Editing a nanobody against a Streptomyces acyl carrier protein

A surface that mixes greasy side chains, charged groups and exposed backbone carbonyls asks two things of a binder. It must cover the nonpolar atoms closely, and it must replace the hydrogen bonds that the polar atoms give up when water leaves. That is the problem at this site on an acyl carrier protein from an unclassified Streptomyces, and the binder is a 125-residue nanobody.

Target sequence: MPRLDSSRPASPAPPVPPLSRVREDLAGHVRRALGRTLGVPPGGLTDGRAGLRQLGVGSMAALELQRRLEAELGVPVSLHVVLTAAVVDDLIDHVTARYEQAAA

Starting nanobody: DVQLVESGGGLVQPGGSLRLSCAASGRPVSLHVMGWFRQAPGKAREFVVAIDRDGRTEDAVSLEGRFTISRDNAKNTVYLQINSLRPEDTAVYYCASGVPNKRAPLADQNYYDYWGQGTLVTVSS

Residues are numbered sequentially along each chain, without an antibody numbering scheme. Nothing here has been tested at the bench: all structures and effects on binding are a model's predictions.

At the start, the nanobody's CDR1 loop makes most of the contacts, lying against the target's helices, with additions from CDR2, CDR3 and framework residue V2. Each candidate is made from the running best and compared with it. All edits are to the nanobody.

The first candidate, P28Y in CDR1, is a predicted loss. Proline rests against the target's H29 and L73, whereas with tyrosine the model cannot settle on a binding pose. Proline is compact and stiffens a loop, and a large, mobile phenol probably supplies neither the fit nor the restraint.

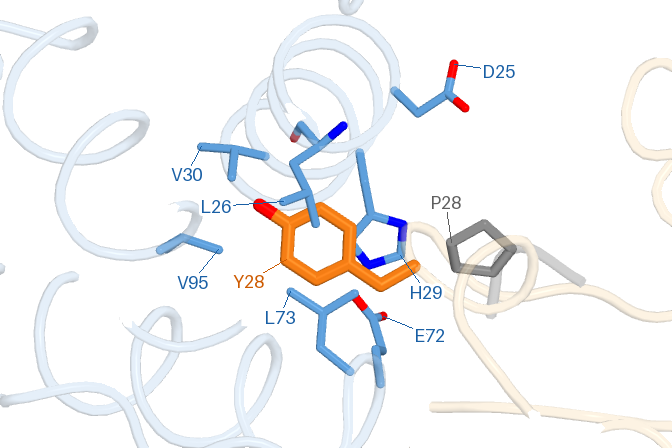
P28Y overlaid on the earlier pose near target H29 and L73, with the old side chain gray, the new one orange and target residues blue. These views use one predicted model apiece and draw its polar contacts as dashes; the description keeps to bonds found in a majority of the models.

L31W, also in CDR1, is inferior by the score. Leucine nestles among the target's V22, L26 and Y99, and its backbone hydrogen-bonds to that tyrosine. Tryptophan is hydrophobic too, but leaves the pose uncertain, suggesting that its rigid double ring needs more room than this patch offers.

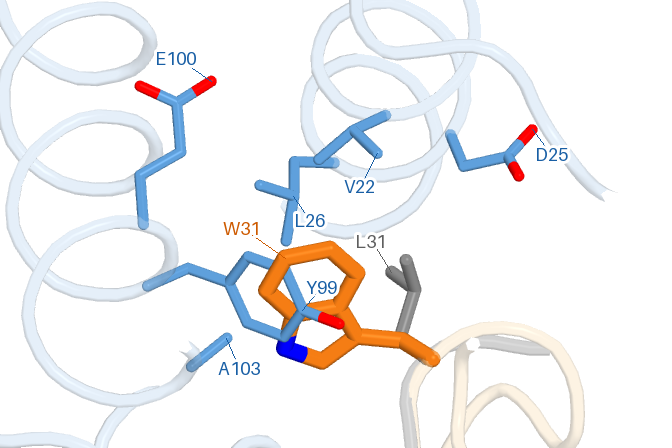
L31W overlaid on the earlier pose, with target V22, L26 and Y99.

R27H gives a predicted loss. This CDR1 arginine hydrogen-bonds to the backbone of target A71 and E72, near the end of a helix, where free carbonyls welcome a positively charged donor. Histidine is shorter and mostly neutral, so it may fall short of them, and no reliable pose emerges.

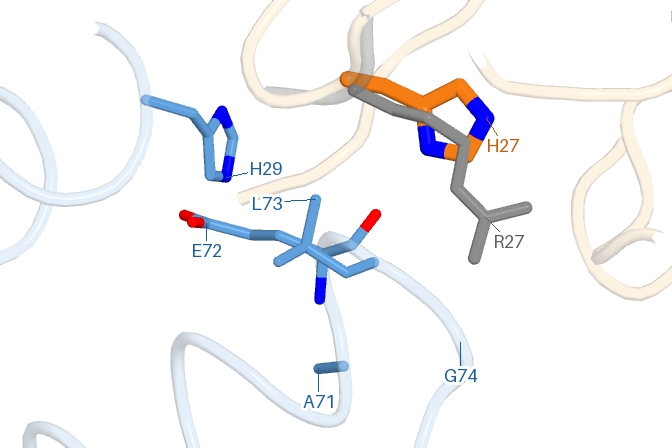
R27H overlaid on the earlier pose, with target A71 and E72.

R27L is likewise inferior by the score. A leucine side chain cannot donate hydrogen bonds at all, and the complex is again poorly defined. Together, the two replacements suggest that arginine's reach and polar tip both matter.

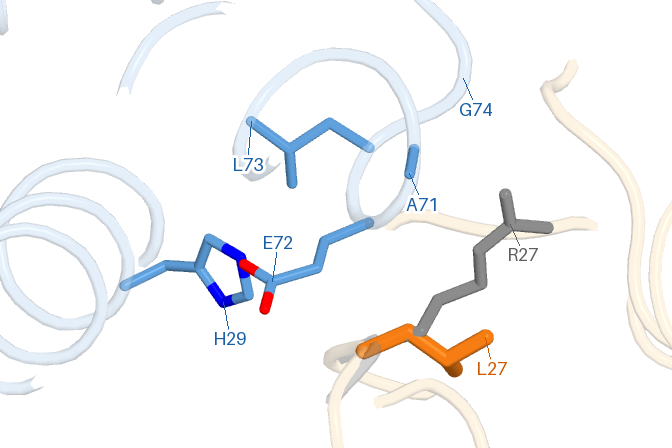
R27L overlaid on the earlier pose, with target A71, E72 and L73.

G26L brings a large predicted gain. The CDR1 glycine only grazes target H29 and E72, while leucine lies against R36 and E72. Charged residues have hydrocarbon stems, and covering these is a plausible benefit. Contacts also shift elsewhere: nanobody D59 meets target A10, V61 forms a backbone hydrogen bond with target S6, and K102 reaches target A104, although S30 loses its bond to target D25. This candidate becomes the running best.

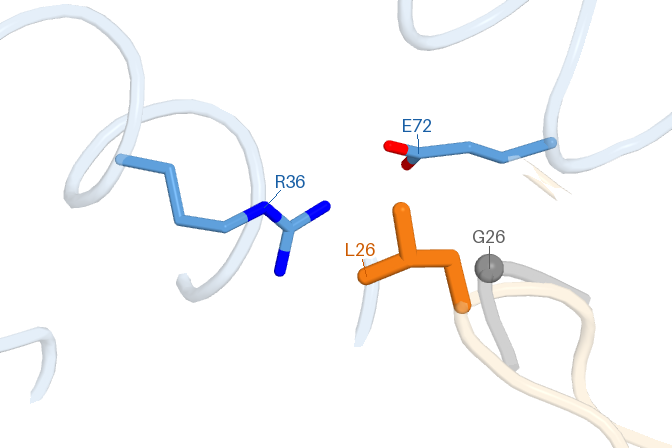
G26L beside target R36 and E72, with the old binder overlaid on the new pose.

With L31F, the predicted loss is large. In the running best, this leucine touches the target's D25, L26 and Y99 and keeps its backbone bond to Y99. Phenylalanine, like tryptophan, yields no dependable pose, so the patch seems to suit a branched aliphatic shape better than a flat ring.

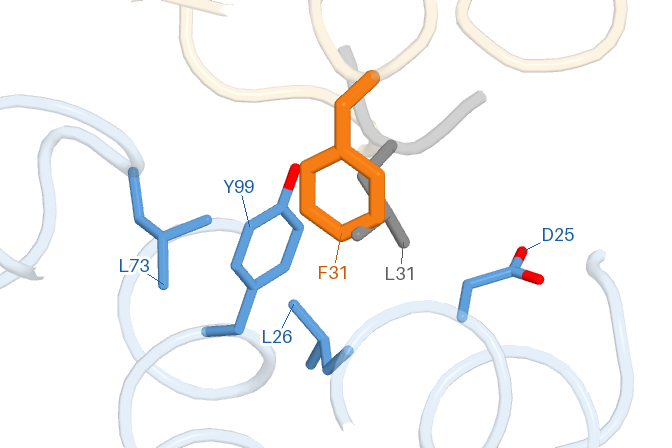
L31F with target D25, L26 and Y99.

P100K, in CDR3, is far inferior by the score. Proline lies against target Y99 and A103 and shares a backbone hydrogen bond with A103. Lysine keeps only the nonpolar contact with A103. Farther away, nanobody L26 leaves target R36, and V61 loses its bond to target S6. The proline ring may both cover the tyrosine and hold the loop in position.

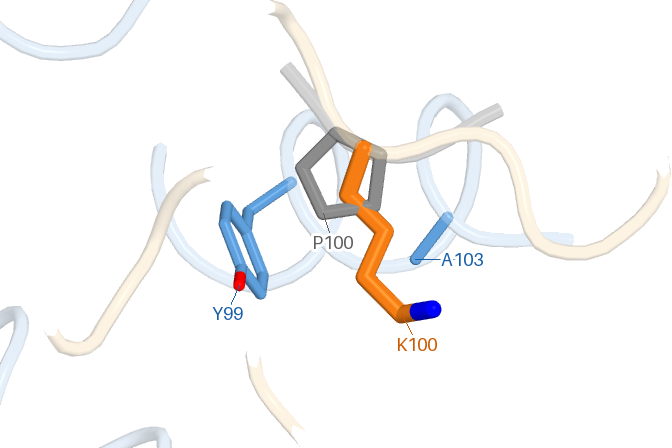
P100K with target Y99 and A103.

D54K in CDR2 also produces a large predicted loss. Aspartate touches V16 in a proline-rich loop of the target, and lysine leaves the binding pose unresolved. The edit lengthens the side chain and reverses its charge, but one contact with a valine does not explain so large an effect.

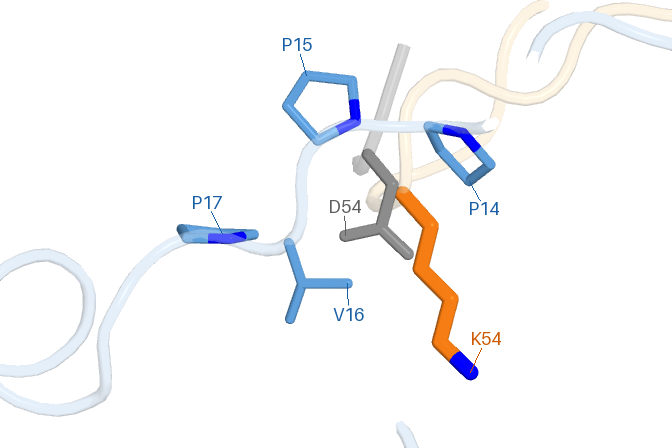
D54K with target P14, P15, V16 and P17.

Y114D, in CDR3, proves far inferior by the score. The tyrosine, hydrogen-bonded to the backbone of target A71 at the start, only brushes that residue in the running best. Even so, with aspartate the model cannot place the nanobody reliably. The ring may support the nanobody's own loops, or an acid may be unwelcome so near target E72.

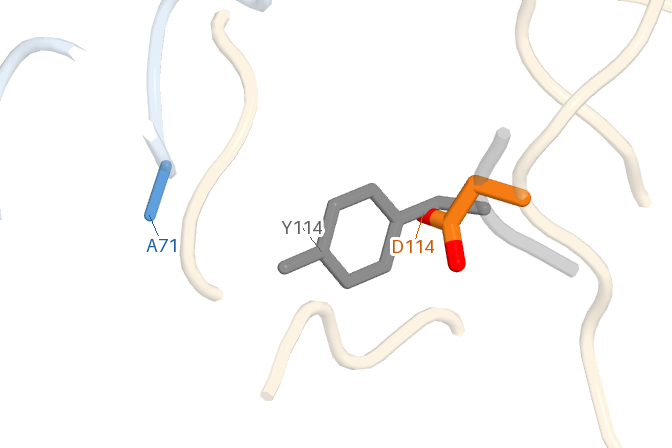
Y114D with target A71.

The pair L26I+G55Q is a large predicted loss. Nanobody L26 had covered target R36 and E72, and G55 in CDR2 had lightly touched target P14, but now there is no trustworthy pose. Isoleucine branches closer to the backbone than leucine, and glutamine restricts a backbone that glycine left free. Either could be responsible.

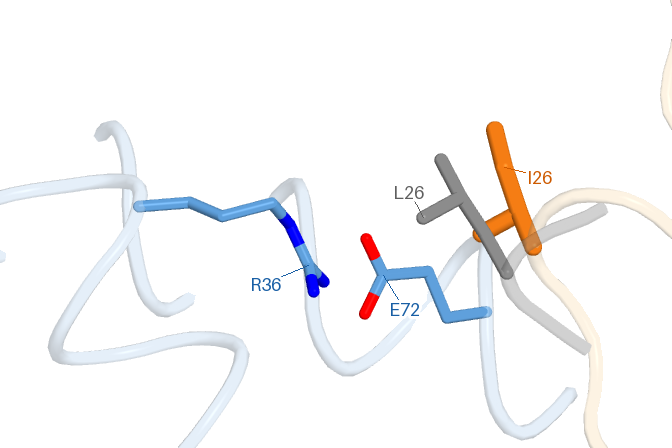
The L26I edit overlaid on the earlier pose, with target R36 and E72.

Y114E comes out far inferior by the score. Tyrosine's light touch on target A71 gives way to a glutamate with no lasting target contact, and nanobody L26 slips off target R36. Acids of both lengths now fare badly here, which fits either a need for the ring or a dislike of negative charge.

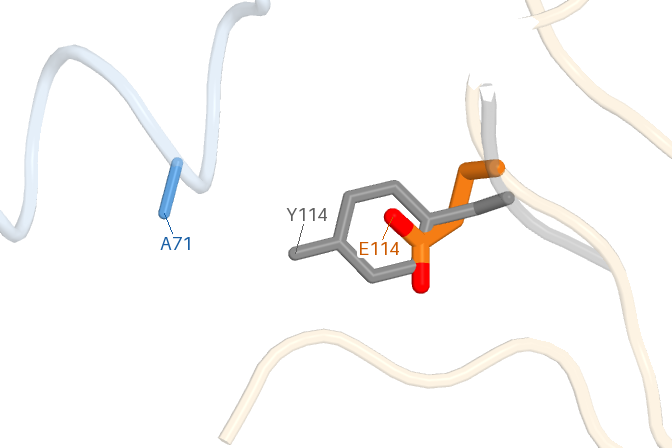
Y114E with target A71.

R53Y+T57N, both in CDR2, delivers a predicted gain. Position 53 moves from target Y99 to P17 and V22, nonpolar partners well suited to an aromatic face. Asparagine keeps threonine's backbone bond to target A10 and its hydrogen bond to S11, and adds a further backbone-directed bond and close contact with A10. Nanobody S30 regains target D25 and D54 meets target P17, while R27 loses its bond to target A71 and R56 loses contact with target A13. Neither edit can be credited alone, and both enter the running best.

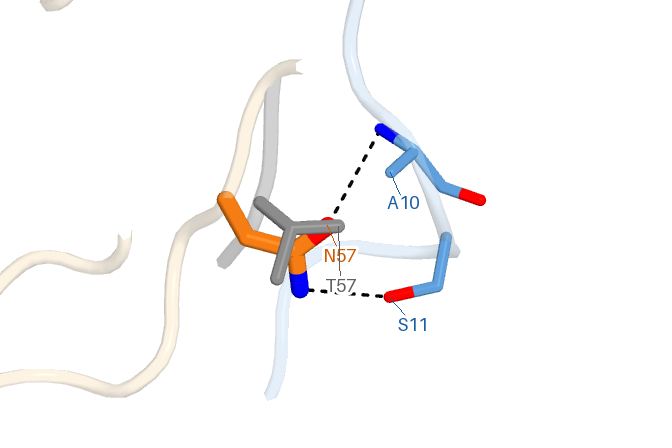
The T57N edit with target A10 and S11.

For H32R+Y53S, the result is a large predicted loss. H32 in CDR1 had rested on target L73 and hydrogen-bonded to its backbone, while Y53 covered target P17 and V22. The new pair has no well-defined pose. Arginine may be too long for histidine's place and serine too small for tyrosine's, but the effects cannot be separated.

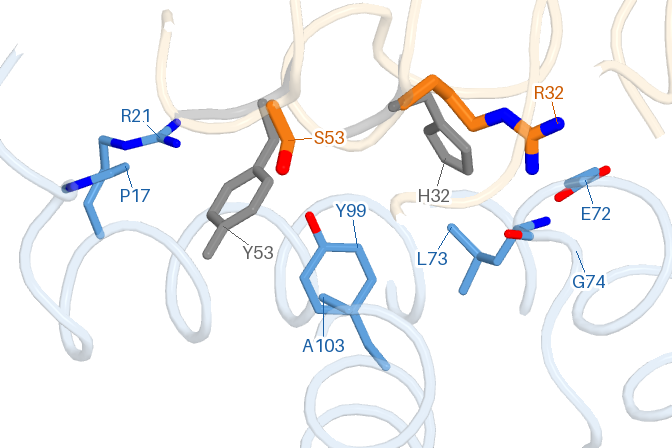
H32R+Y53S overlaid on the earlier pose, with target P17, L73 and G74.

P28D is far inferior by the score. Proline's contacts with target H29 and L73 give way to an uncertain pose. Burying a carboxylate beside leucine would be costly, but since tyrosine also fares poorly, the simpler inference is that this position needs proline's small, rigid ring.

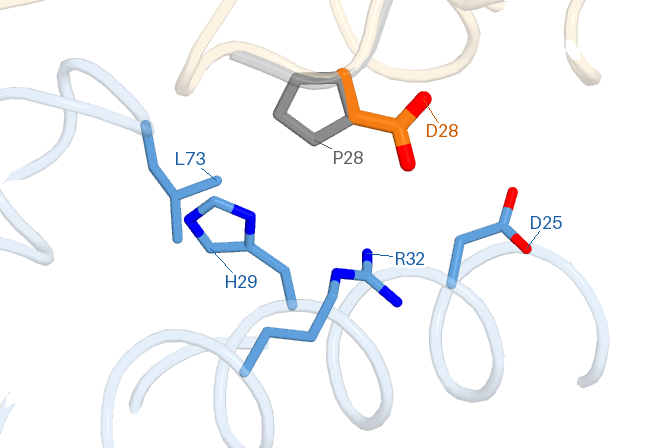
P28D overlaid on the earlier pose, with target D25, H29 and L73.

Y53F+E58L results in a large predicted loss. Before the change, Y53 meets target P17 and V22, and E58 in CDR2 hydrogen-bonds to target S7 and lies against R8. Afterward the model finds no convincing arrangement. Phenylalanine keeps the ring, whereas leucine removes an acid beside serine and arginine, so E58L is the likelier cause, though it is not tested alone.

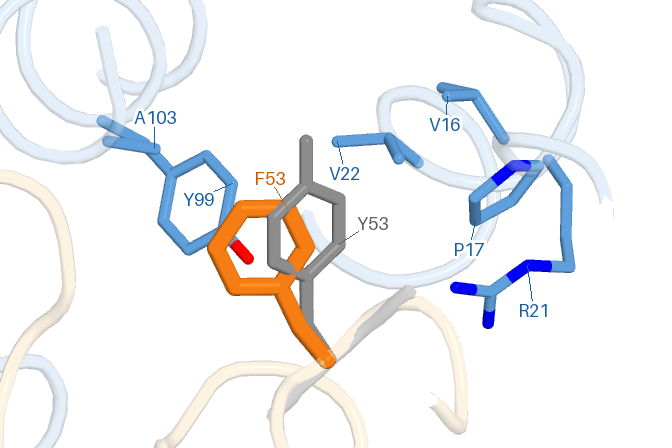
The Y53F edit overlaid on the earlier pose, with target P17, V22 and Y99.

Y111E in CDR3 is superior by the score. Neither tyrosine nor glutamate makes a persistent contact with the target. Elsewhere, nanobody D59 gains contact with target R8 and R103 bonds to the backbone of target A104, while N57 loses its backbone-to-backbone bond with target A10. The effect appears indirect, perhaps through loop shape or overall charge, and the contacts do not settle which. The edit is carried forward.

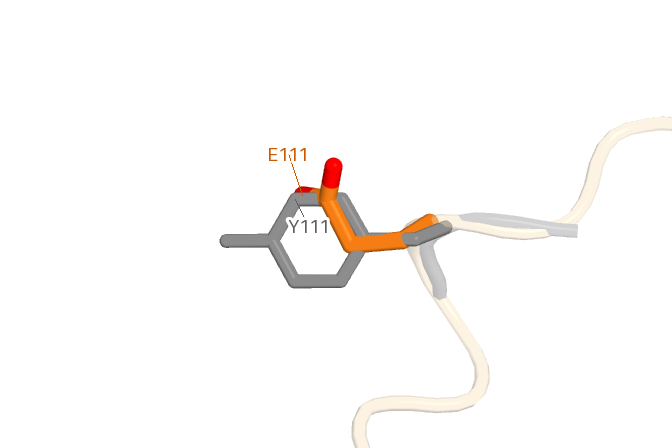
Y111E, with no target residue near enough to be drawn.

N57F leaves the score essentially unchanged. Asparagine hydrogen-bonds to target A10 and S11, while phenylalanine holds on to neither. Nanobody F47 and E58 also lose their contacts with target S7, and D59 loses a backbone bond to target R8. The contacts do not explain the tie, though it suggests that these particular links to the target's N-terminal tail count for little. The running best keeps N57.

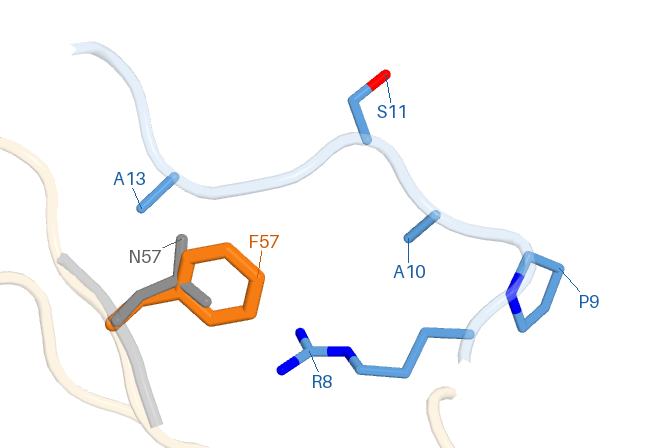
N57F with target R8, A10 and S11.

L26I+D54N registers a predicted loss. Isoleucine still touches target E72 but misses R36, and position 54 shifts from target V16 to P17. Nanobody N57 recovers its backbone bond with target A10, while D59 loses contact with target R8. Leucine's shape may be needed to span both R36 and E72, but isoleucine appears only in paired edits, so the loss cannot be pinned on it.

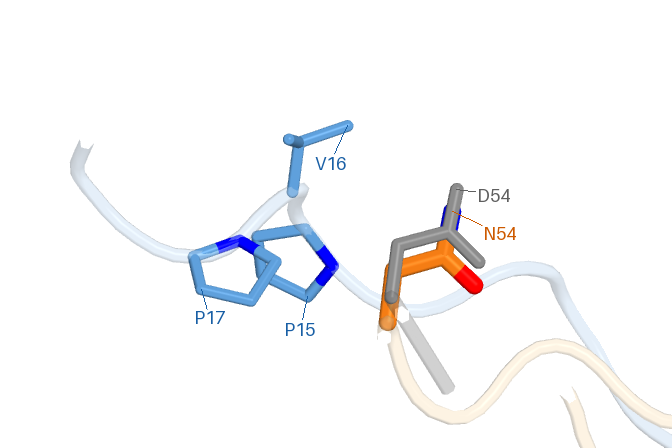
The D54N edit with target P15, V16 and P17.

R56Q in CDR2 is far inferior by the score. Arginine makes only a glancing contact with target A13, yet glutamine leaves the pose in doubt. So slight a contact does not account for the result, and a role in the loop's own structure is possible.

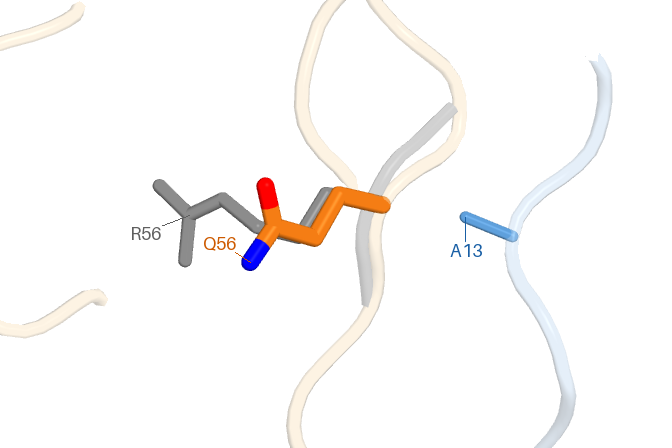
R56Q overlaid on the earlier pose, with target A13.

The overall best design is G26L+R53Y+T57N+Y111E. It shows a large predicted gain over the start, and its interface is modelled with confidence.

Final nanobody: DVQLVESGGGLVQPGGSLRLSCAASLRPVSLHVMGWFRQAPGKAREFVVAIDYDGRNEDAVSLEGRFTISRDNAKNTVYLQINSLRPEDTAVYYCASGVPNKRAPLADQNEYDYWGQGTLVTVSS

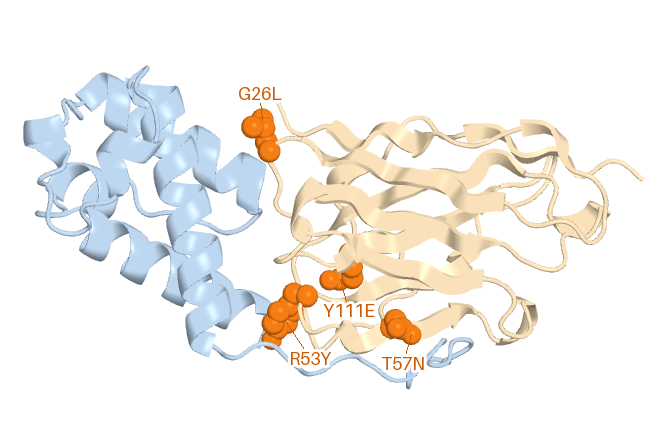
The final complex, with the target pale blue, the nanobody pale orange and the side chains that differ from the start as orange spheres.

The predictions favor a closely fitted CDR1 on the target's helices. They prefer leucine at nanobody position 26 to cover target R36 and E72, arginine at 27 to donate to the backbone of target E72, and proline at 28 against target H29 and L73. Leucine at 31 suits the patch formed by target V22, L26 and Y99. Nanobody H32, changed only within a pair, supplies contact and a hydrogen bond at target L73.

Around this core, the predictions favor proline at nanobody position 100 against target Y99 and A103, tyrosine at 114 beside target A71, and glutamate at 111, away from the interface. In CDR2 they favor Y53, facing target V22, together with N57, although position 57 also tolerates phenylalanine. They support keeping nanobody D54 and R56 and, less certainly, G55 and E58. The acidic nanobody residues E58 and D59 meet target S7 and R8, with D59 forming a salt bridge to the arginine.

What the predictions disfavor is an aromatic ring at nanobody position 31, replacing either interface proline, shortening the arginines at 27 or 56, lysine at 54, and an acid at 114.